The binder covers a largely helical face of its target, a DUF1798 domain-containing protein. Aromatic and other nonpolar side chains make up much of this surface, which also includes charged residues and parts of two loops.

Target sequence: MTVKELTIELKETLNQLKDNYFHQDKPENKRDLTFFTYVKEATGPVFQLVEQWEVHTAEEVKKRTLRIHPQQVVSTRENVELLLMHSYYIDVKENRYMNLYNSVMYVLDIILDDLK

Starting binder sequence: GDEELLAELKEHPELFEEVKEYLVLAVVGSPELAEFLKEGGYPVEDPAALRRYFKENPKAAVSAMGKVFPKSPFLKAEVKAVWKELQKQ

In silico complex, binder last:
Amino acid sequence: MTVKELTIELKETLNQLKDNYFHQDKPENKRDLTFFTYVKEATGPVFQLVEQWEVHTAEEVKKRTLRIHPQQVVSTRENVELLLMHSYYIDVKENRYMNLYNSVMYVLDIILDDLK
Amino acid sequence: GDEELLAELKEHPELFEEVKEYLVLAVVGSPELAEFLKEGGYPVEDPAALRRYFKENPKAAVSAMGKVFPKSPFLKAEVKAVWKELQKQ
């Protein structure tokens, strides 16, 4: 998949994670193995997607095809992983969640603008 | 990367105590990780057994984290999220 295709898919995935954050109840008890297994299985494909996105995007930055800094690729990968945890498991306040979400979307939108 | 985060776990007992339950679940919830630790003598039949073993054997908990952490991207993400939240307190 191209960086453009991966970035579009990542945006769609993050939008789904945001919907999960706002609409899905999280367990009171961290000891719930069934819920833990559900989250692990639900997030597995997203870990694979963002890893693939990071590798291809870093390559395009190295080629100077994209105007973002290499550190923005690294920090975006890390922020997507935080969004994965905060969407299902390790809760944060809405304001903090949305700031993280918007920071990621900002970088992804720059990438898509560069690849028009 | 991974080595830096493992170093933080060793230097910050409060971080380790917060993430110890995630280690228990990562092991018991993964047949491969459960079998890996079972061969090392850990009781992996359910979360309660492993949790009790870690409580009674704190050094075994530290050892298990070191063995499991490189093998579990999900556990790494959990630890990173917890560490980031602790740094804001």
């Amino acid at each position: 998949m191209t960086v453009k295709e991966l970035t579009i898919e990542l945006k769609e995935t993050l939008n789904q994670l945001k919907d999960n954050y706002f609409h899905q109840d999280k367990p009171e008890n961290k000891r719930d193995l069934t819920f833990f297994t559900y989250v692990k299985e639900a997030t597995g494909p997203v870990f694979q997607l963002v890893e693939q996105w990071e590798v291809h995007t870093a390559e395009e930055v190295k080629k100077r095809t994209l105007r973002i800094h290499p550190q923005q690729v690294v920090s975006t990968r890390e922020n997507v992983e935080l969004l994965l945890m905060h969407s299902y498991y390790i809760d944060v306040k809405e304001n903090r969640y949305m700031n993280l979400y918007n920071s990621v979307m900002y970088v992804l939108d720059i990438i898509l603008d560069d690849l028009k | 990367g991974d080595e830096e985060l493992l170093a933080e776990l060793k230097e910050h007992p409060e971080l380790f105590e917060e993430v110890k339950e995630y280690l228990v679940l990562a092991v018991v919830g993964s047949p491969e990780l459960a079998e890996f630790l079972k061969e090392g003598g850990y009781p992996v039949e359910d979360p309660a057994a492993l949790r009790r073993y870690f409580k009674e054997n704190p050094k075994a908990a530290v050892s298990a984290m070191g063995k499991v952490f490189p093998k579990s991207p999900f556990l790494k993400a959990e630890v990173k999220a917890v560490w980031k939240e602790l740094q804001k307190q």

The binder is an 89-residue minibinder that meets the target through its helices 2 and 6. All complexes here are modeled, and every binding outcome is a prediction from them, not a measurement. Each candidate makes one substitution in the reference, the best design so far, and is ranked against it.

## Candidate 1: L25M

What happens when methionine replaces Leu25 in the binder's helix 2?

Result: L25M is predicted to bind about as well, and the reference stays. Both side chains rest against target Arg31, Leu33 and Phe36, suggesting that either nonpolar residue can fill this space.

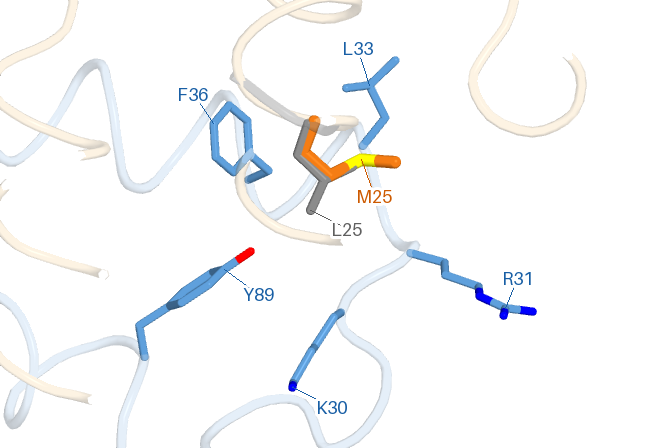
L25M near target Arg31, Leu33 and Phe36, with the old side chain gray, the new one orange and target residues blue. Only one of the repeated predictions is pictured each time, with dashes for its possible hydrogen bonds; a bond that most other predictions lack is treated as absent in the text.

## Candidate 2: E78L

How does leucine fare in place of Glu78 in binder helix 6?

Result: E78L is predicted to bind far better and becomes the reference. Glutamate lies against target Met85 alone, whereas leucine also reaches Phe36, Tyr89 and Ile90. Binder Tyr22 and Ala26 gain contact with target Phe36 too. Replacing a charge with hydrocarbon in this oily patch probably outweighs the loss of a salt bridge between binder Lys80 and target Glu81.

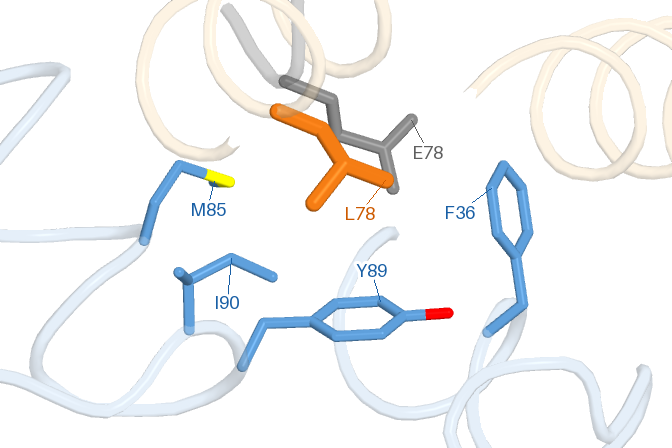
E78L among target Phe36, Met85, Tyr89 and Ile90.

## Candidate 3: G29Y

What if Gly29 in binder helix 2 becomes tyrosine?

Result: G29Y is computed to be unfavorable. Glycine only grazes target Leu33 and Lys40, while tyrosine settles against Leu33. However, binder Leu25 loses that same partner, and binder Ala26 and Leu78 lose target Phe36, so the ring may displace more useful packing.

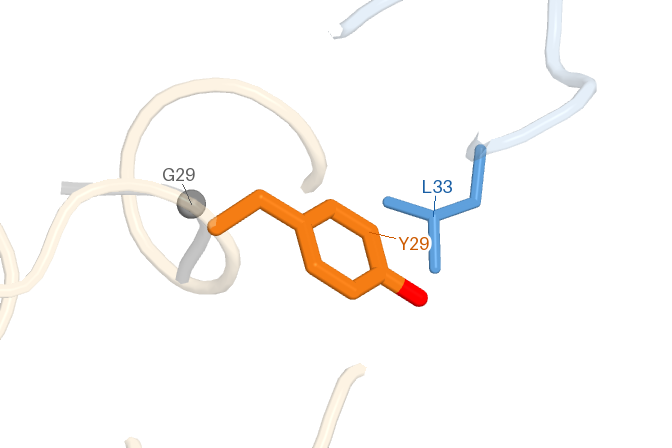
G29Y beside target Leu33.

## Candidate 4: K84R

Does it matter if arginine replaces Lys84 in binder helix 6?

Result: K84R is predicted to strengthen binding and joins E78L in the reference. Arginine keeps the contact with target Leu82 and adds a hydrogen bond to His86. That bond plausibly offsets the cost of bringing a positive charge near target Arg96.

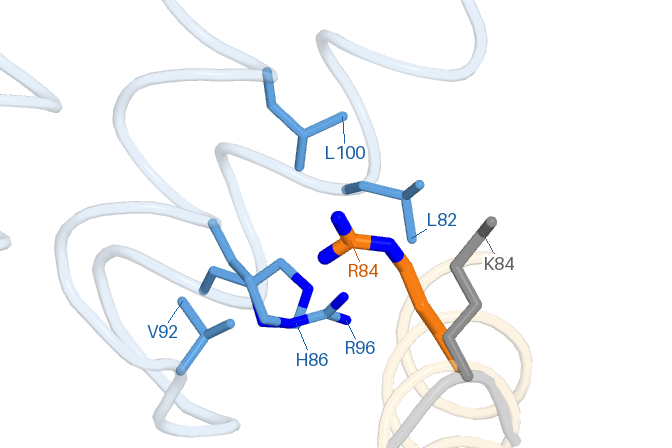
K84R with target Leu82, His86 and Arg96.

## Candidate 5: L25E

What does glutamate do in place of binder Leu25?

Result: L25E is predicted to weaken binding greatly. The side chain still meets target Arg31, Leu33 and Phe36, while binder Glu18 switches its salt bridge from target Arg31 to Lys30. The likely cost is stripping water from a carboxylate beside nonpolar groups, which neither leucine nor methionine requires.

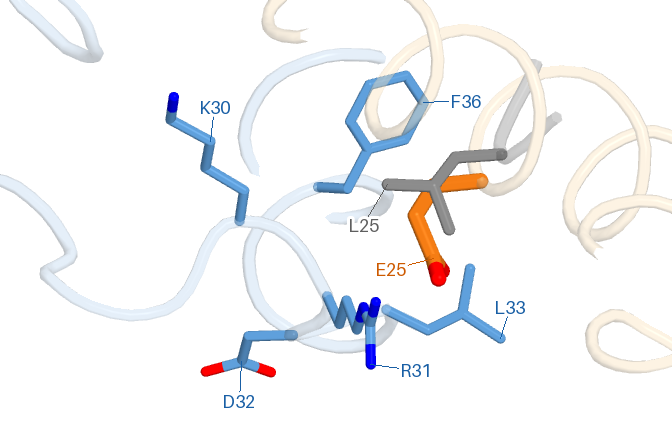
L25E near target Arg31, Asp32, Leu33 and Phe36.

## Candidate 6: A81V

How does valine compare with Ala81 in binder helix 6?

Result: The A81V candidate is predicted to bind far worse. Alanine sits against target Met85 and Ile90, and valine adds Leu82. Despite the extra contact, a branch so near the backbone may crowd a close fit, and valine also suits helices less well.

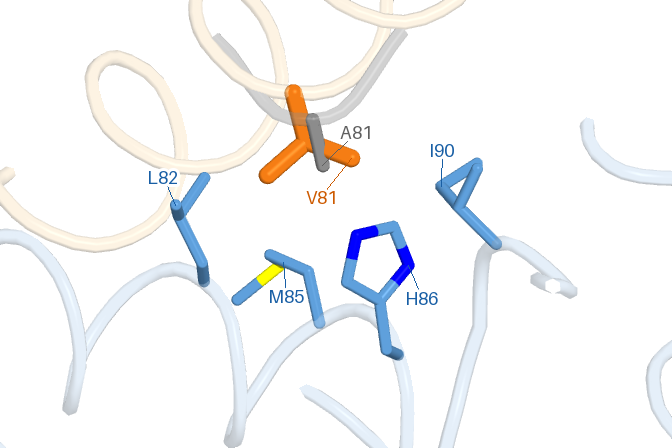
A81V with target Leu82, Met85, His86 and Ile90.

## Candidate 7: A26L

What follows from changing Ala26 in binder helix 2 to leucine?

Result: A26L is computed to be highly unfavorable. Leucine retains alanine's contact with target Phe36 and extends to Lys40, but binder Phe74 loses target Tyr89. The added bulk may disturb the neighboring aromatic packing.

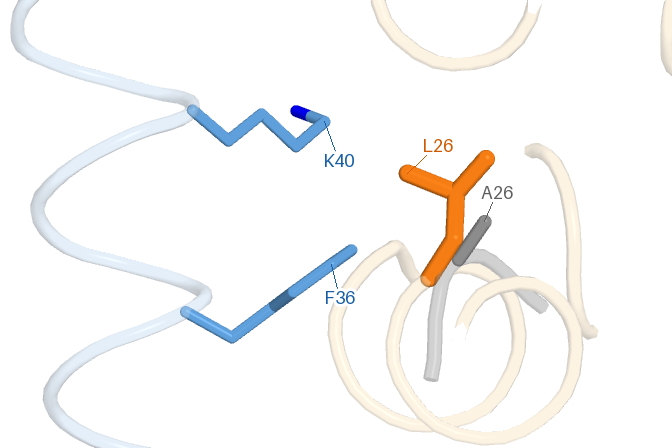
A26L beside target Phe36 and Lys40.

## Candidate 8: L25A

What if binder Leu25 is shortened to alanine?

Result: With L25A, the design is predicted to bind much worse. Alanine still touches target Phe36 but no longer reaches Arg31 or Leu33. Taken with methionine and glutamate, this suggests that the position needs both length and nonpolar character.

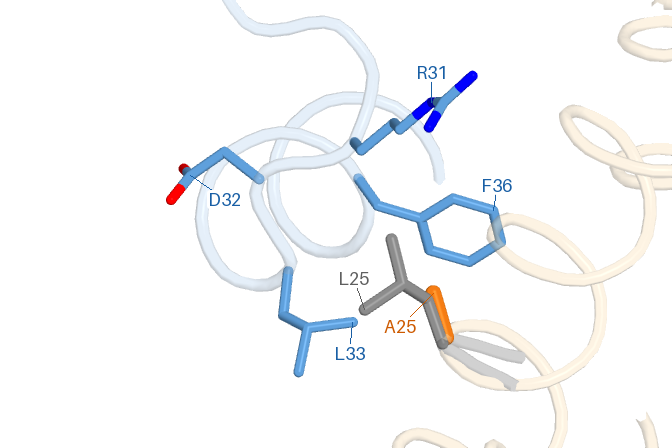
L25A near target Arg31, Leu33 and Phe36.

## Candidate 9: K88Q

How does neutral glutamine fare in place of Lys88 in binder helix 6?

Result: K88Q is predicted to weaken binding. Lysine lies against target Arg96 despite their shared positive charge, while glutamine hardly reaches it. The lost packing may matter more than the relief from repulsion.

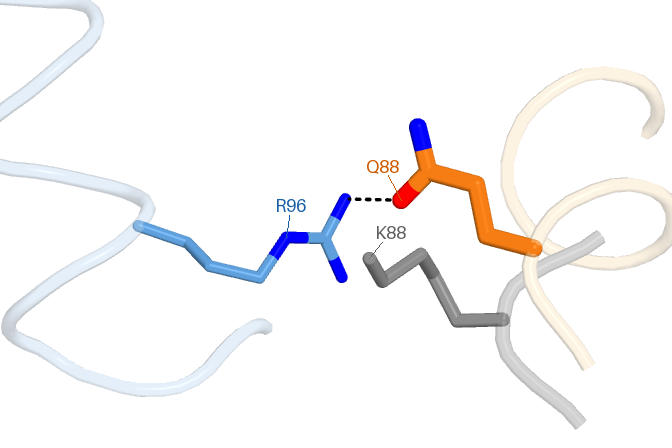
K88Q beside target Arg96.

## Candidate 10: E85D

Does swapping Glu85 in binder helix 6 for aspartate make a difference?

Result: E85D is computed to be roughly neutral and is not carried forward. The shorter acid keeps target Ile90 and Val92 but gives up contact with His86 and the salt bridge to Arg96. A new backbone hydrogen bond between binder Arg84 and target Arg96 may compensate.

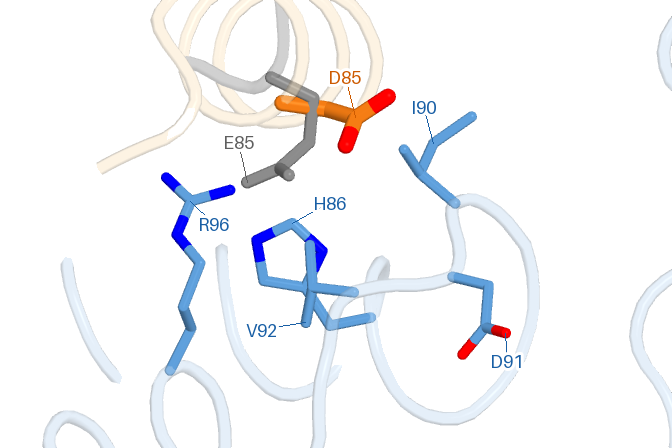
E85D with target His86, Ile90, Val92 and Arg96.

## Candidate 11: A81Y

What happens with tyrosine in place of binder Ala81?

Result: A81Y is predicted to bind far worse. The ring keeps target Met85 and Ile90, adds Leu82 and His86, and hydrogen-bonds to that histidine. Meanwhile, binder Tyr22 loses target Lys30 and Tyr89. As with valine, the new contacts seem to come at the expense of a fit that suits a small residue.

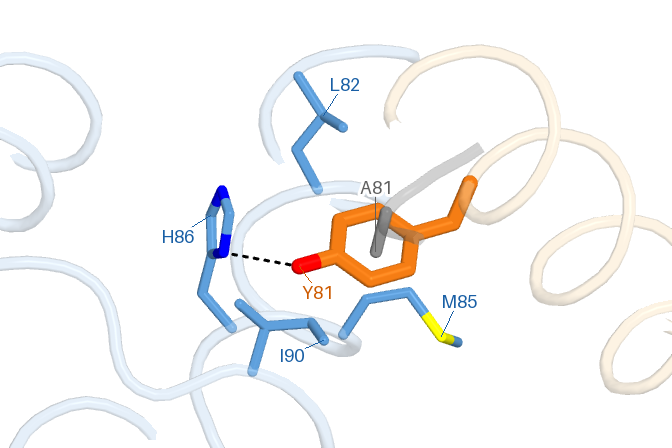
A81Y among target Leu82, Met85, His86 and Ile90.

## Candidate 12: L78Q

How does glutamine compare with the binder's Leu78?

Result: L78Q is computed to be strongly unfavorable. Glutamine stays against target Phe36 and Met85 but loses Tyr89 and Ile90. Since both glutamate and glutamine rank far below leucine, the site appears to need a nonpolar side chain, beyond simply an uncharged one.

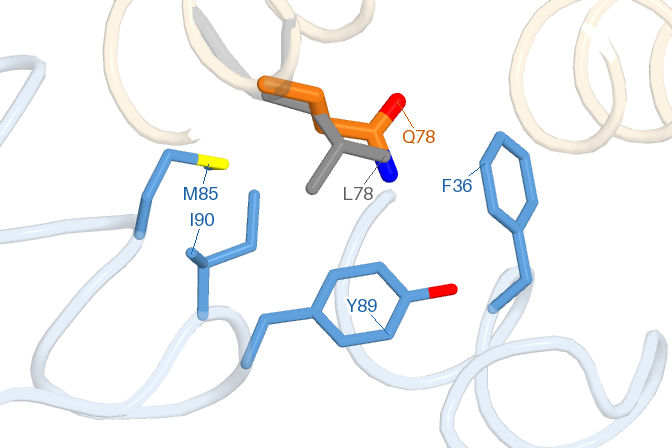
L78Q with target Phe36, Met85, Tyr89 and Ile90.

## Candidate 13: F74V

What if valine replaces Phe74 in binder helix 6?

Result: F74V is predicted to bind worse. Phenylalanine spans target Phe36, Val39, Lys40, Phe47, Met85 and Tyr89, of which valine keeps only Phe36, Lys40 and Met85. Although nonpolar, valine probably covers too little of this broad patch.

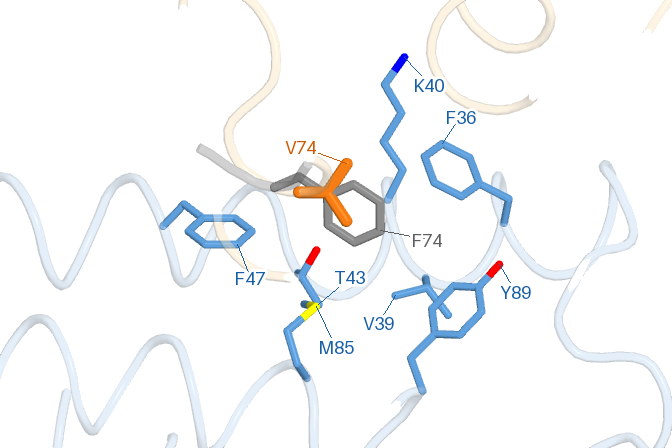
F74V among target Phe36, Val39, Lys40, Phe47, Met85 and Tyr89.

## Candidate 14: Y22A

How does alanine fare in place of Tyr22 in binder helix 2?

Result: Y22A is predicted to weaken binding sharply. Tyrosine lies against target Lys30, Arg31, Phe36 and Tyr89, whereas alanine merely brushes Phe36. The ring likely matters because it bridges a target loop and the neighboring helices.

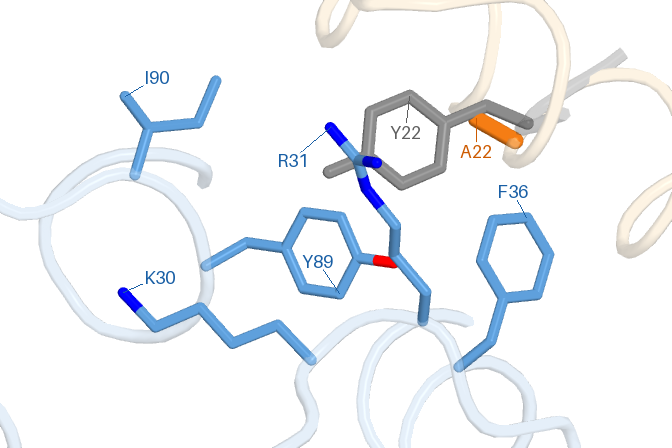
Y22A near target Lys30, Arg31, Phe36 and Tyr89.

## Candidate 15: A26W

What does tryptophan do in place of binder Ala26?

Result: A26W is computed to be very unfavorable. Like leucine, tryptophan touches target Lys40 as well as Phe36. Binder Phe74 loses target Lys40, and binder Tyr22 loses target Lys30 and Phe36. Both larger residues therefore seem to interfere with their aromatic neighbors.

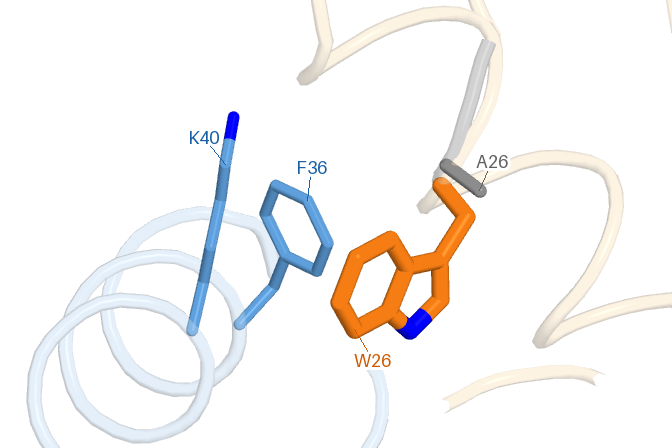
A26W beside target Phe36 and Lys40.

## Candidate 16: E18S

What if Glu18 in binder helix 2 becomes serine?

Result: The E18S candidate is predicted to bind worse. The backbone hydrogen bond to target Arg31 survives, but the salt bridge goes, and binder Leu78 loses target Phe36. The charge pair may contribute, although it also disappears in the neutral E85D candidate, so the contacts do not fully explain this outcome.

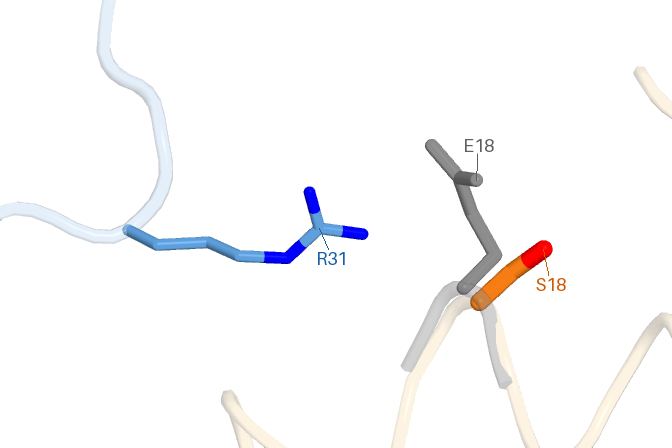
E18S beside target Arg31.

## What this target wants

The best design is candidate 4, which carries E78L and K84R. It is predicted to bind far better than the start, and its interface is modeled with confidence.

Final binder sequence: GDEELLAELKEHPELFEEVKEYLVLAVVGSPELAEFLKEGGYPVEDPAALRRYFKENPKAAVSAMGKVFPKSPFLKALVKAVWRELQKQ

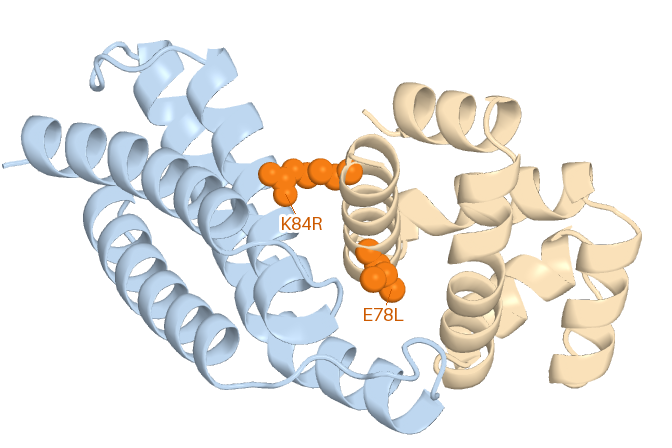
The whole final complex, with the target pale blue, the binder pale orange and the side chains changed by E78L and K84R as orange spheres.

The predictions favor a binder that covers target Phe36, Met85, Tyr89 and Ile90 with well-fitted nonpolar groups. On binder helix 6, that means leucine at 78 and a broad ring such as phenylalanine at 74. On helix 2, it means tyrosine at 22 and leucine or methionine at 25. Beside these, binder positions 26 and 81 fare best as alanine.

Among the binder's polar positions, the predictions favor arginine at 84, within hydrogen-bonding reach of target His86, and glutamate at 18, opposite target Arg31. Lysine is preferred to glutamine at binder position 88, while either acid serves at 85.

The changes to avoid in the binder are polar side chains at 78, an acid at 25, much smaller residues at 22, 25 or 74, and added bulk at 26, 29 or 81. At those last positions, the larger side chains tried all make new contacts and are still predicted to weaken binding.